The target is a bacterial HepT-like domain-containing protein: MASHRSLSIVDFDNSHGYFRERILTEGKILVSIDILKQEVAFGLENLNKIYGNIETFAKLEVDPKIKISALTYECLGYYNAIEHLIIRFLKYLSIELPTGKFSHRDTLRQFDILLNKRNVAGFQETVIIITNLMAFRHVATKIYGFLIDADKLNAIVGDINIYHSEIEQLFCDLLDIF

The starting antibody Fv, with VH and VL each numbered sequentially: VH: QVQLVQSGAEVKKPGSSVKVSCKASGGFFNNPQFSWVRQAPGQGLEWMGWINPILGTTNYAQKFQGRVIITADESSNTAYMELNSLKSEDTAVYYCAKMIERSVLENGKYYTRFSSIWGQGTMVTVSS VL: DIVLTQTPLSLPVSLGDQASISCRSSQSLVDRNGKTYFHWYLQKPGQSPKLLIYKVSNRASGVPDRFSGSGSGTDFTLKISRVEAEDLGVYFCSQVDPLFTYTFGAGTKLELK

Predicted complex (target, then binder):
């Protein structure tokens, strides 16, 4: 993005769908809808790559400790990719990103509020699953990998397999509102 | 093994408030959400609202908006439903409920199995 | 605003009969994603309600295969292939709208003749 570029600020509302742009030199960011579309497409591509790794690693015939470590890492990355997608929408809407001890929970809470305000169809079931992925990430980042409960990990892997398409669709549906 | 245990029956006067508790115990809950449903004597089921205790988000039925407050204490795995400005037509059994989700792998494909857990119900009688 | 109309309201049966319960929605229940959040519950005498069928046709955990759900759009059916004594009670249909609010049908009482 070019610094010092002269840009007009266009205030978009729901009735007109105005284009938003970022002005980097003033410490304010205006995000265009085309930039958001590109960022979401890239984020979904990354999410799909991680999903593919989870599918592949779940089928490996290797030492269970290796398999658990590989799947745990991919599941952490899966949640992180979702959160990065959420953050792109919050930034586009100029919503202040949560900070501090509960930043992940508060980020997901802001996403839930956004989906509700925009009447995104059927979002609550998907947000419930994302909440469980976040909770797993929180625990998994605080213990040694060999202490990961294999049954819990398998449940998370199962949830990702079942809900991956719905998670992608959730972000696509939200993007289509803008 | 997985249970929702509610607080005991209550008798209330019109214009007062009631707060019913619902404690979840005995297992892991994939779905953190608590729903509240009531049933007047001889009548059907009426949804009141739900809470996601992890996020603190709620949703209330239009009929109860402004009179119902649903809260939760994540640390004790307990949800609460408070109903204000009680009337005689609020006499009912009040249930809490949770959906239970399990992911299973069968024949190389993942499926979700759902069930529900309901509390035993709390009778609230509103009489003058 | 969505109304679920169950028919019949009372269904007398003999053990071993096939039973069929209908639920009609005032609006299509198919969401933007093609999903239909339509469920069946059973409340046995003196018990709390229990999920029987979720998302039109999926049996909840522990539900026998004599129960089946079908339908689409506005018309939904619950069938019991051979009624057993433990199946007696009140059956409720329910739906979840796009704002994730719930409504229930009035109930169908399955009872012995």
């Amino acid at each position: 993005m070019a610094s010092h570029r002269s840009l007009s600020i266009v205030d978009f509302d729901n009735s007109h769908g105005y284009f938003r742009e970022r002005i980097l030199t003033e410490g304010k960011i205006l995000v265009s809808i085309d930039i958001l579309k590109q960022e979401v497409a890239f984020g979904l591509e990354n999410l799909n790559k991680i999903y593919g790794n989870i599918e592949t690693f779940a089928k490996l015939e290797v030492d269970p400790k290796i398999k658990i470590s590989a799947l745990t890492y991919e599941c952490l990355g899966y949640y992180n990719a979702i959160e990065h997608l959420i953050i792109r929408f919050l930034k586009y809407l100029s919503i202040e990103l949560p900070t501090g001890k509960f930043s992940h929970r508060d980020t997901l809470r802001q996403f839930d509020i956004l989906l509700n305000k925009r009447n995104v169809a059927g979002f609550q079931e998907t947000v419930i699953i994302i909440t469980n992925l976040m909770a797993f990430r929180h625990v998994a980042t605080k213990i040694y990998g060999f202490l990961i409960d294999a049954d819990k990990l398998n449940a998370i892997v199962g949830d990702i397999n079942i809900y991956h398409s719905e998670i992608e669709q959730l972000f696509c549906d939200l993007l289509d509102i803008f | 093994q997985v249970q929702l245990v509610q607080s005991g029956a209550e008798v209330k006067k019109p214009g007062s408030s009631v707060k019913v508790s619902c404690k979840a115990s005995g297992g892991f809950f994939n779905n953190p959400q608590f729903s509240w449903v009531r049933q007047a004597p001889g009548q059907g089921l009426e949804w009141m609202g739900w809470i996601n205790p992890i996020l603190g988000t709620t949703n209330y039925a239009q009929k109860f908006q402004g009179r119902v407050i649903i809260t939760a204490d994540e640390s004790s795995n307990t949800a609460y439903m408070e109903l204000n400005s009680l009337k005689s037509e609020d006499t009912a059994v009040y249930y809490c409920a949770k959906m239970i989700e399990r992911s299973v792998l069968e024949n190389g494909k993942y499926y979700t199995r759902f069930s529900s857990i309901w509390g035993q119900g709390t009778m609230v009688t509103v009489s003058s | 605003d969505i109304v679920l109309t169950q028919t019949p309201l009372s269904l007398p049966v003999s053990l071993g009969d096939q039973a069929s319960i209908s639920c009609r929605s005032s609006q299509s229940l198919v969401d933007r994603n093609g999903k239909t959040y339509f469920h069946w519950y059973l409340q046995k005498p003196g018990q709390s309600p229990k999920l029987l069928i979720y998302k039109v046709s999926n049996r909840a955990s522990g539900v026998p295969d004599r129960f089946s759900g079908s339908g689409s759009g506005t018309d939904f059916t619950l069938k019991i292939s051979r009624v057993e004594a433990e199946d007696l009670g009140v059956y409720f249909c329910s739906q979840v709208d796009p704002l994730f609010t719930y409504t229930f049908g009035a109930g169908t009482k399955l009872e012995l003749k």

All structures and binding effects described here are computed, not measured.

Q: VH Thr112, in CDR-H3, only grazes target Ile162 and Tyr163. What does VH T112H do?

A: The prediction is about level, so threonine stays. Histidine packs against both residues and hydrogen-bonds to target Asp159, but these added contacts bring no clear benefit.

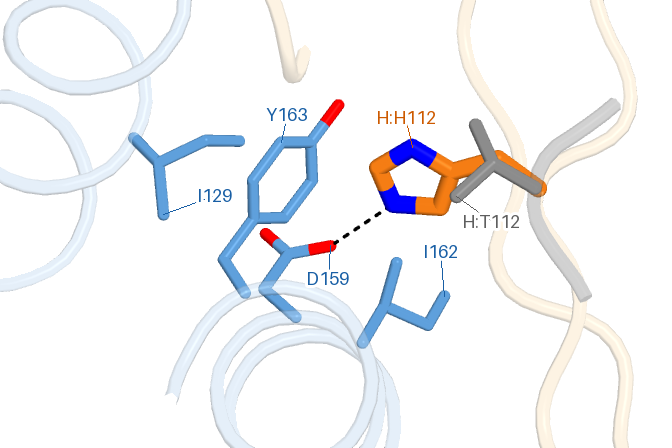
VH T112H near target Asp159, Ile162 and Tyr163, with the old side chain gray, the new one orange and target residues blue. In every panel, a dashed line is a polar contact in that particular model; only those that persist from model to model count as bonds in the text.

Q: VH Ser103, in CDR-H3, rests on target Gly158 and hydrogen-bonds to Asp159. How does VH S103P fare?

A: It comes out ahead in the prediction and becomes the working design. Proline gives up the hydrogen bond but packs against target Ala155, Gly158 and Asp159. Its ring probably suits this stretch of small helix residues and may also stiffen the loop.

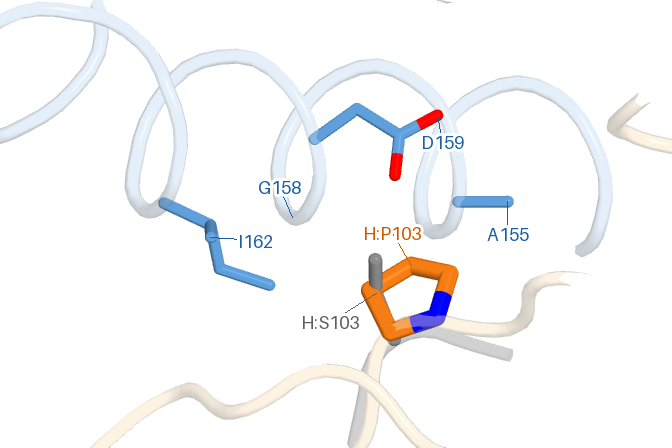
VH S103P beside target Ala155, Gly158 and Asp159.

Q: VH Asn52 and Tyr111 brush target Thr131 and Ile162 respectively, while VL Arg32 touches target Ala121 and forms a salt bridge with Asp173. What follows from VH N52T + VH Y111S + VL R32F?

A: This candidate falls far behind in the prediction and is dropped. No reliable binding pose emerges. Phenylalanine cannot form the salt bridge, but either VH change could also be responsible.

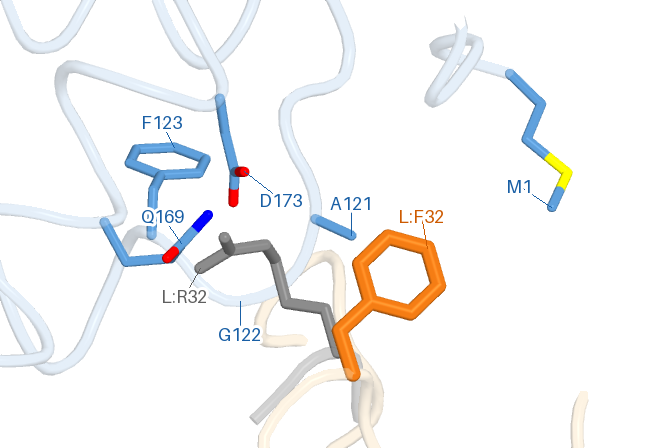
VL R32F with target Ala121, Gly122 and Asp173.

Q: VH Gln33 lightly touches target Ile128, VL Val96 has no lasting target contact, and VL Leu99 skims target Asn119. What about VH Q33L + VL V96M + VL L99D?

A: The trio comes out ahead in the prediction, and all three enter the working design. VH Leu33 packs on target Ile128, a natural hydrophobic pairing. VL Asp99 hydrogen-bonds to the target backbone at Gly122, Phe123 and Gln124, where a loop enters a helix and free amide groups could welcome a carboxylate. VL Met96 makes no steady contact. Both new interactions may help, though no change is isolated.

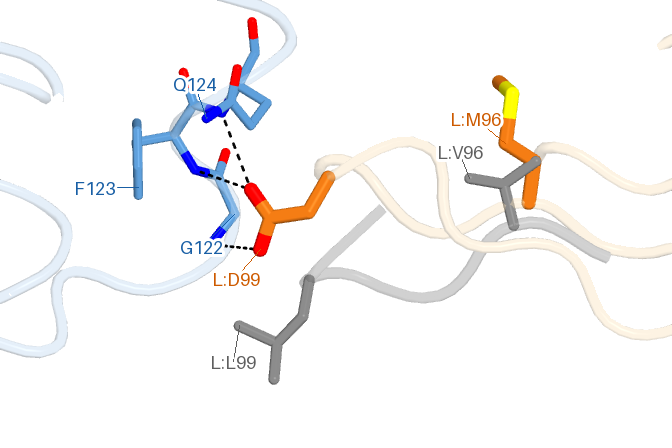
VL L99D + VL V96M with target Gly122, Phe123 and Gln124, the old binder overlaid on the new pose.

Q: VL Tyr37, in CDR-L1, packs against target Glu125 and hydrogen-bonds to it. What is the effect of VL Y37F?

A: The prediction hardly moves, and tyrosine is retained. Phenylalanine keeps the packing without the hydrogen bond. The hydroxyl seems dispensable, perhaps because VL Lys35 also engages Glu125.

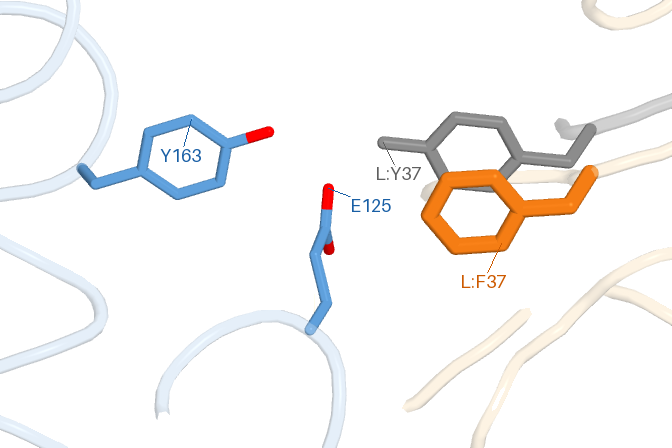
VL Y37F next to target Glu125 and Tyr163.

Q: VH Asn30 has a backbone hydrogen bond with target Asn132, and VH Trp50 lies against target Gln124. Where does VH N30M + VH W50T land?

A: It lands behind in the prediction and is set aside. VH Met30 packs on Asn132 without the hydrogen bond, VH Thr50 has no steady contact, and VH Asn31 and Pro32 leave target Ile128. Removing the broad tryptophan ring plausibly loosens the fit, but the two changes cannot be separated.

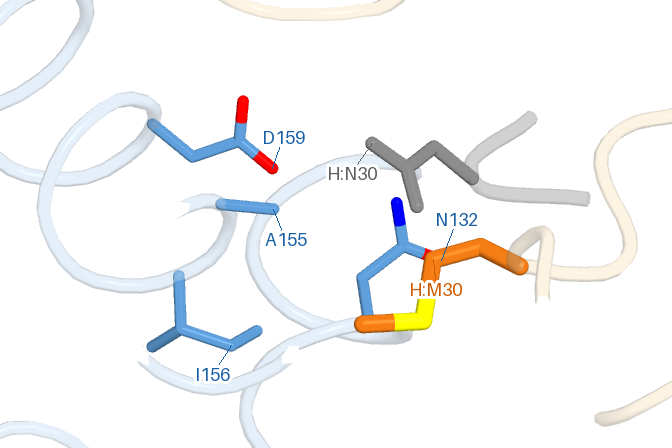
VH N30M with target Asn132, Ala155 and Asp159.

Q: VH Ile54, in CDR-H2, packs against target Thr131. How does VH I54D compare?

A: Aspartate comes out behind in the prediction, so isoleucine stays. The new residue still touches Thr131, but other contacts shift, including the loss of VH Thr57 packing on target Asp112. The likely cost is partly burying a charge with no positive partner where a nonpolar side chain sat.

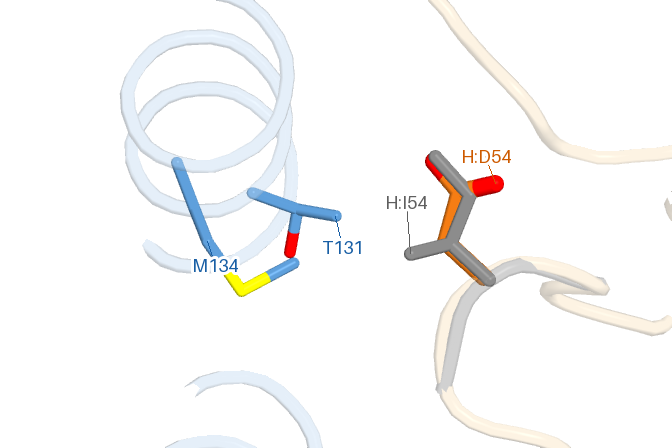
VH I54D beside target Thr131 and Met134.

Q: VH Phe29 grazes target Asn132, VL Asn33 packs on target Glu166, and VL Asp99 bonds to the target backbone from Gly122 to Gln124. What comes of VH F29H + VL N33K + VL D99E?

A: The result is roughly a tie in the prediction, and none is kept. VL Lys33 gains a salt bridge with Glu166 and a hydrogen bond to the Gly122 backbone. The longer VL Glu99 keeps its backbone bond only to Phe123, and VH His29 has no steady contact. Gains and losses may cancel.

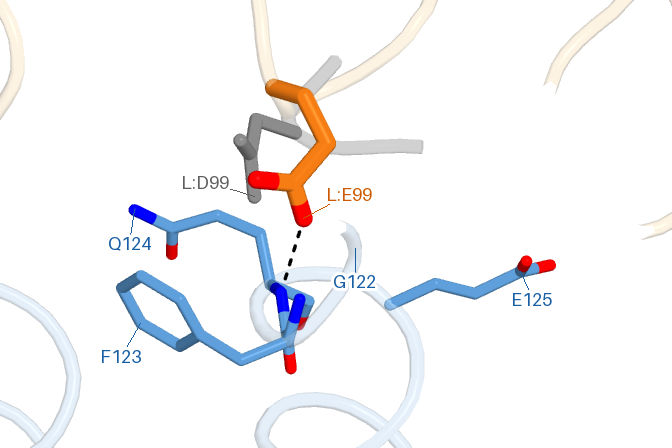
VL D99E with target Gly122, Phe123 and Gln124.

Q: VH Leu55 packs on target Leu108 and Thr131 and has a backbone hydrogen bond with Arg109. VH Pro103 covers target Ala155, Gly158 and Asp159, and VL Asp99 holds the target backbone around Phe123. How does VH L55Y + VH P103F + VL D99E do?

A: The prediction puts it far behind, and it is discarded. The model finds no convincing pose. VL D99E was tolerated in the previous combination, so suspicion falls on the aromatic rings, either of which might crowd its target helix.

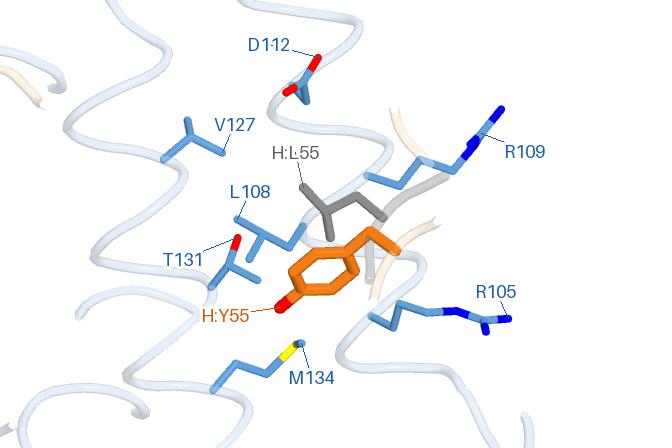
VH L55Y overlaid on the earlier design's pose, with target Leu108, Arg109 and Thr131.

Q: VH Pro53 makes no lasting target contact, and VL Arg32 forms a salt bridge with target Asp173. What happens with VH P53A + VL R32K?

A: The pair comes out ahead in the prediction, and the working design takes both. VL Lys32 preserves the salt bridge, packs on target Ala121 and Gly122, and hydrogen-bonds to the Ala121 backbone. Lysine may fit this loop better, while VH Ala53, still out of contact, could act through the shape of CDR-H2. Neither is tested alone.

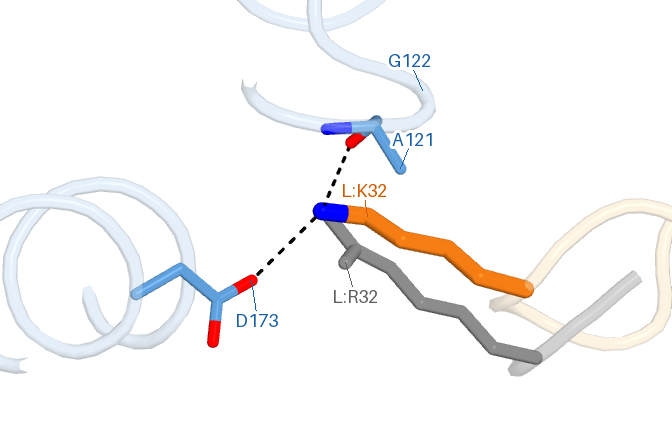
VL R32K with target Ala121, Gly122 and Asp173.

Q: VH Leu33 packs on target Ile128, VH Leu55 on target Leu108, and VH Tyr110 on target Gly158, Asn161 and Ile162. What does VH L33E + VH L55F + VH Y110L bring?

A: It trails by a wide margin in the prediction and is not adopted. With no trustworthy pose, the cause is open: a charge against Ile128, extra bulk by Leu108 and a lost ring over Gly158 could each contribute.

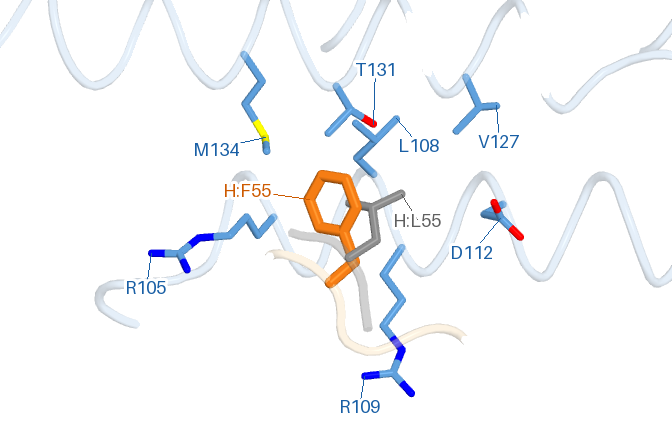
VH L55F overlaid on the earlier design's pose, with target Leu108, Arg109 and Thr131.

Q: VL Lys35 forms salt bridges with target Glu125 and Glu166, and VL Tyr37 packs on and hydrogen-bonds to Glu125. What about VL K35L + VL Y37H?

A: The candidate draws about even in the prediction, leaving the working design unchanged. Both new residues only skim Glu125, while VH Asn52 gains a hydrogen bond to target Thr131. The lost charge pairs apparently add little, perhaps because water competes for them.

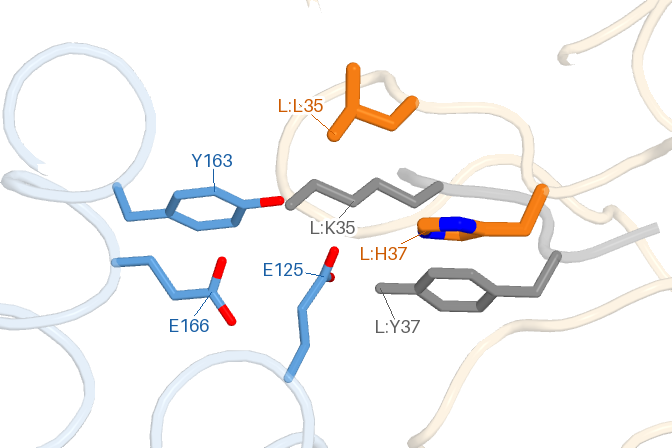
VL K35L + VL Y37H near target Glu125 and Glu166.

Q: VH Pro103 packs on target Ala155, Gly158 and Asp159, and VL Asp99 bonds to the target backbone at Phe123 and Gln124. How does VH P103A + VL D99L turn out?

A: Together they come out behind in the prediction, and neither is kept. VH Ala103 reaches only Gly158. VL Leu99 has just a backbone hydrogen bond with Gln124, and its side chain cannot accept any. Both losses probably matter, in unknown proportions.

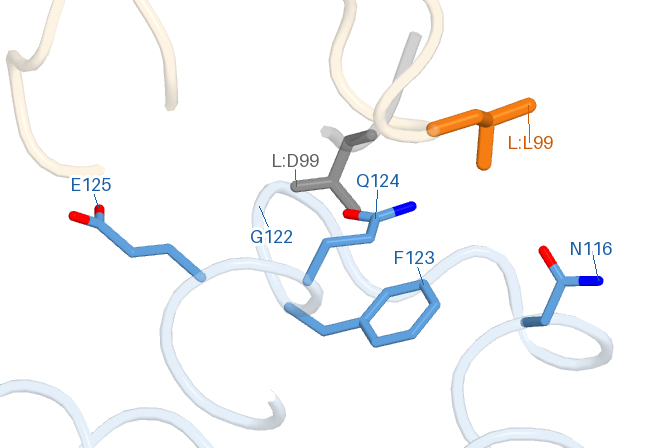
VL D99L with target Gly122, Phe123 and Gln124.

Q: VH Leu55 contacts target Leu108, and VH Tyr110 lies over target Gly158, Asn161 and Ile162. What is the outcome of VH L55A + VH Y110W?

A: This pair slips behind in the prediction and is left out. VH Trp110 covers the same residues as tyrosine, whereas VH Ala55 loses Leu108 and shows only a backbone hydrogen bond with target Arg109. Lost hydrophobic packing is a likely reason, though tryptophan may also fit less well.

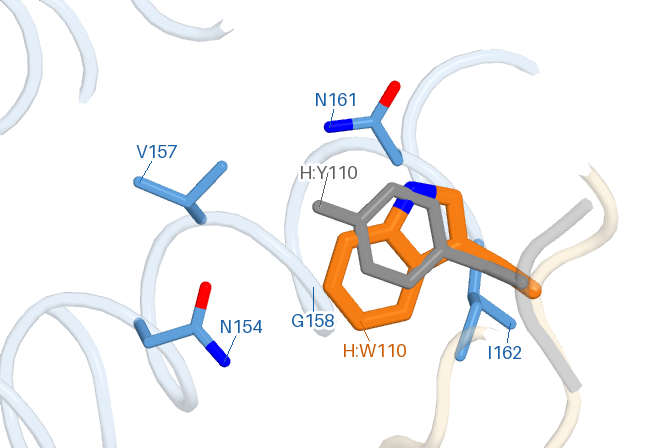
VH Y110W beside target Gly158, Asn161 and Ile162.

Q: VH Asn52 brushes target Thr131, VH Leu55 packs on target Leu108, and VH Tyr110 spans target Gly158, Asn161 and Ile162. Where does VH N52T + VH L55I + VH Y110V stand?

A: It stands far behind in the prediction and is rejected. No dependable pose is found. All three new residues branch next to the backbone, which might distort the loops, and valine removes the ring at VH position 110. No single culprit can be named.

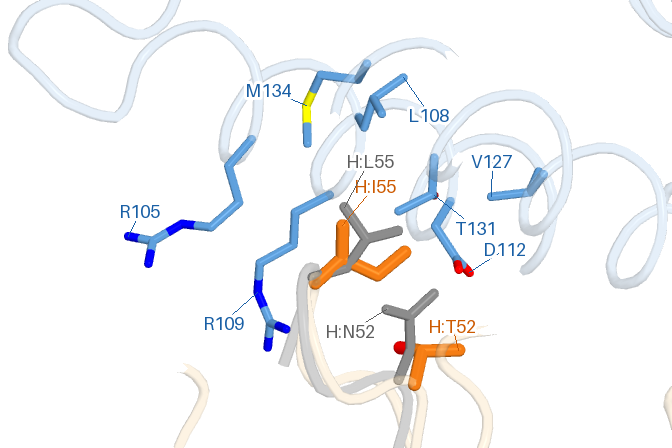
VH L55I + VH N52T overlaid on the earlier design's pose, with target Leu108, Arg109 and Thr131.

The best design overall carries VH Q33L + VH P53A + VH S103P + VL R32K + VL V96M + VL L99D. It comes out far ahead of the start in the prediction, with a confidently modelled interface.

Its sequence is: VH: QVQLVQSGAEVKKPGSSVKVSCKASGGFFNNPLFSWVRQAPGQGLEWMGWINAILGTTNYAQKFQGRVIITADESSNTAYMELNSLKSEDTAVYYCAKMIERPVLENGKYYTRFSSIWGQGTMVTVSS VL: DIVLTQTPLSLPVSLGDQASISCRSSQSLVDKNGKTYFHWYLQKPGQSPKLLIYKVSNRASGVPDRFSGSGSGTDFTLKISRVEAEDLGVYFCSQMDPDFTYTFGAGTKLELK

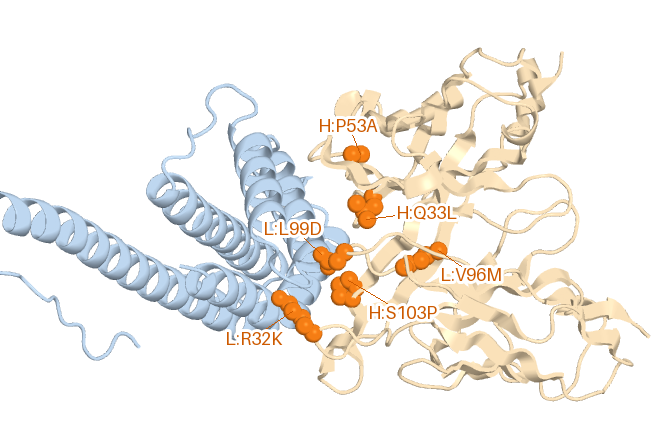
The whole final complex, with the target pale blue, the binder pale orange and side chains that differ from the start as orange spheres.

Against this target, the predictions favor nonpolar packing on the helices: proline at VH 103 against target Ala155 and Gly158, isoleucine at VH 54 against Thr131, and leucines at VH 33 and VH 55 against Ile128 and Leu108. They also favor keeping rings at VH 50, on target Gln124, and VH 110, over Gly158 to Ile162. Around the target's Ala121–Gly122 loop, the preference is polar, with aspartate at VL 99 for the backbone and lysine at VL 32 reaching Asp173. Of these positions, only VH 54 and VH 103 are tested alone.

The polar contacts from VL 35 and VL 37 to the target's glutamates appear optional. The predictions argue against aspartate at VH 54 and, less certainly because the changes come in groups, against replacing VH Asn52 or Leu55, putting charge at VH 33 or bulk at VH 103, and shrinking VH Trp50 or Tyr110.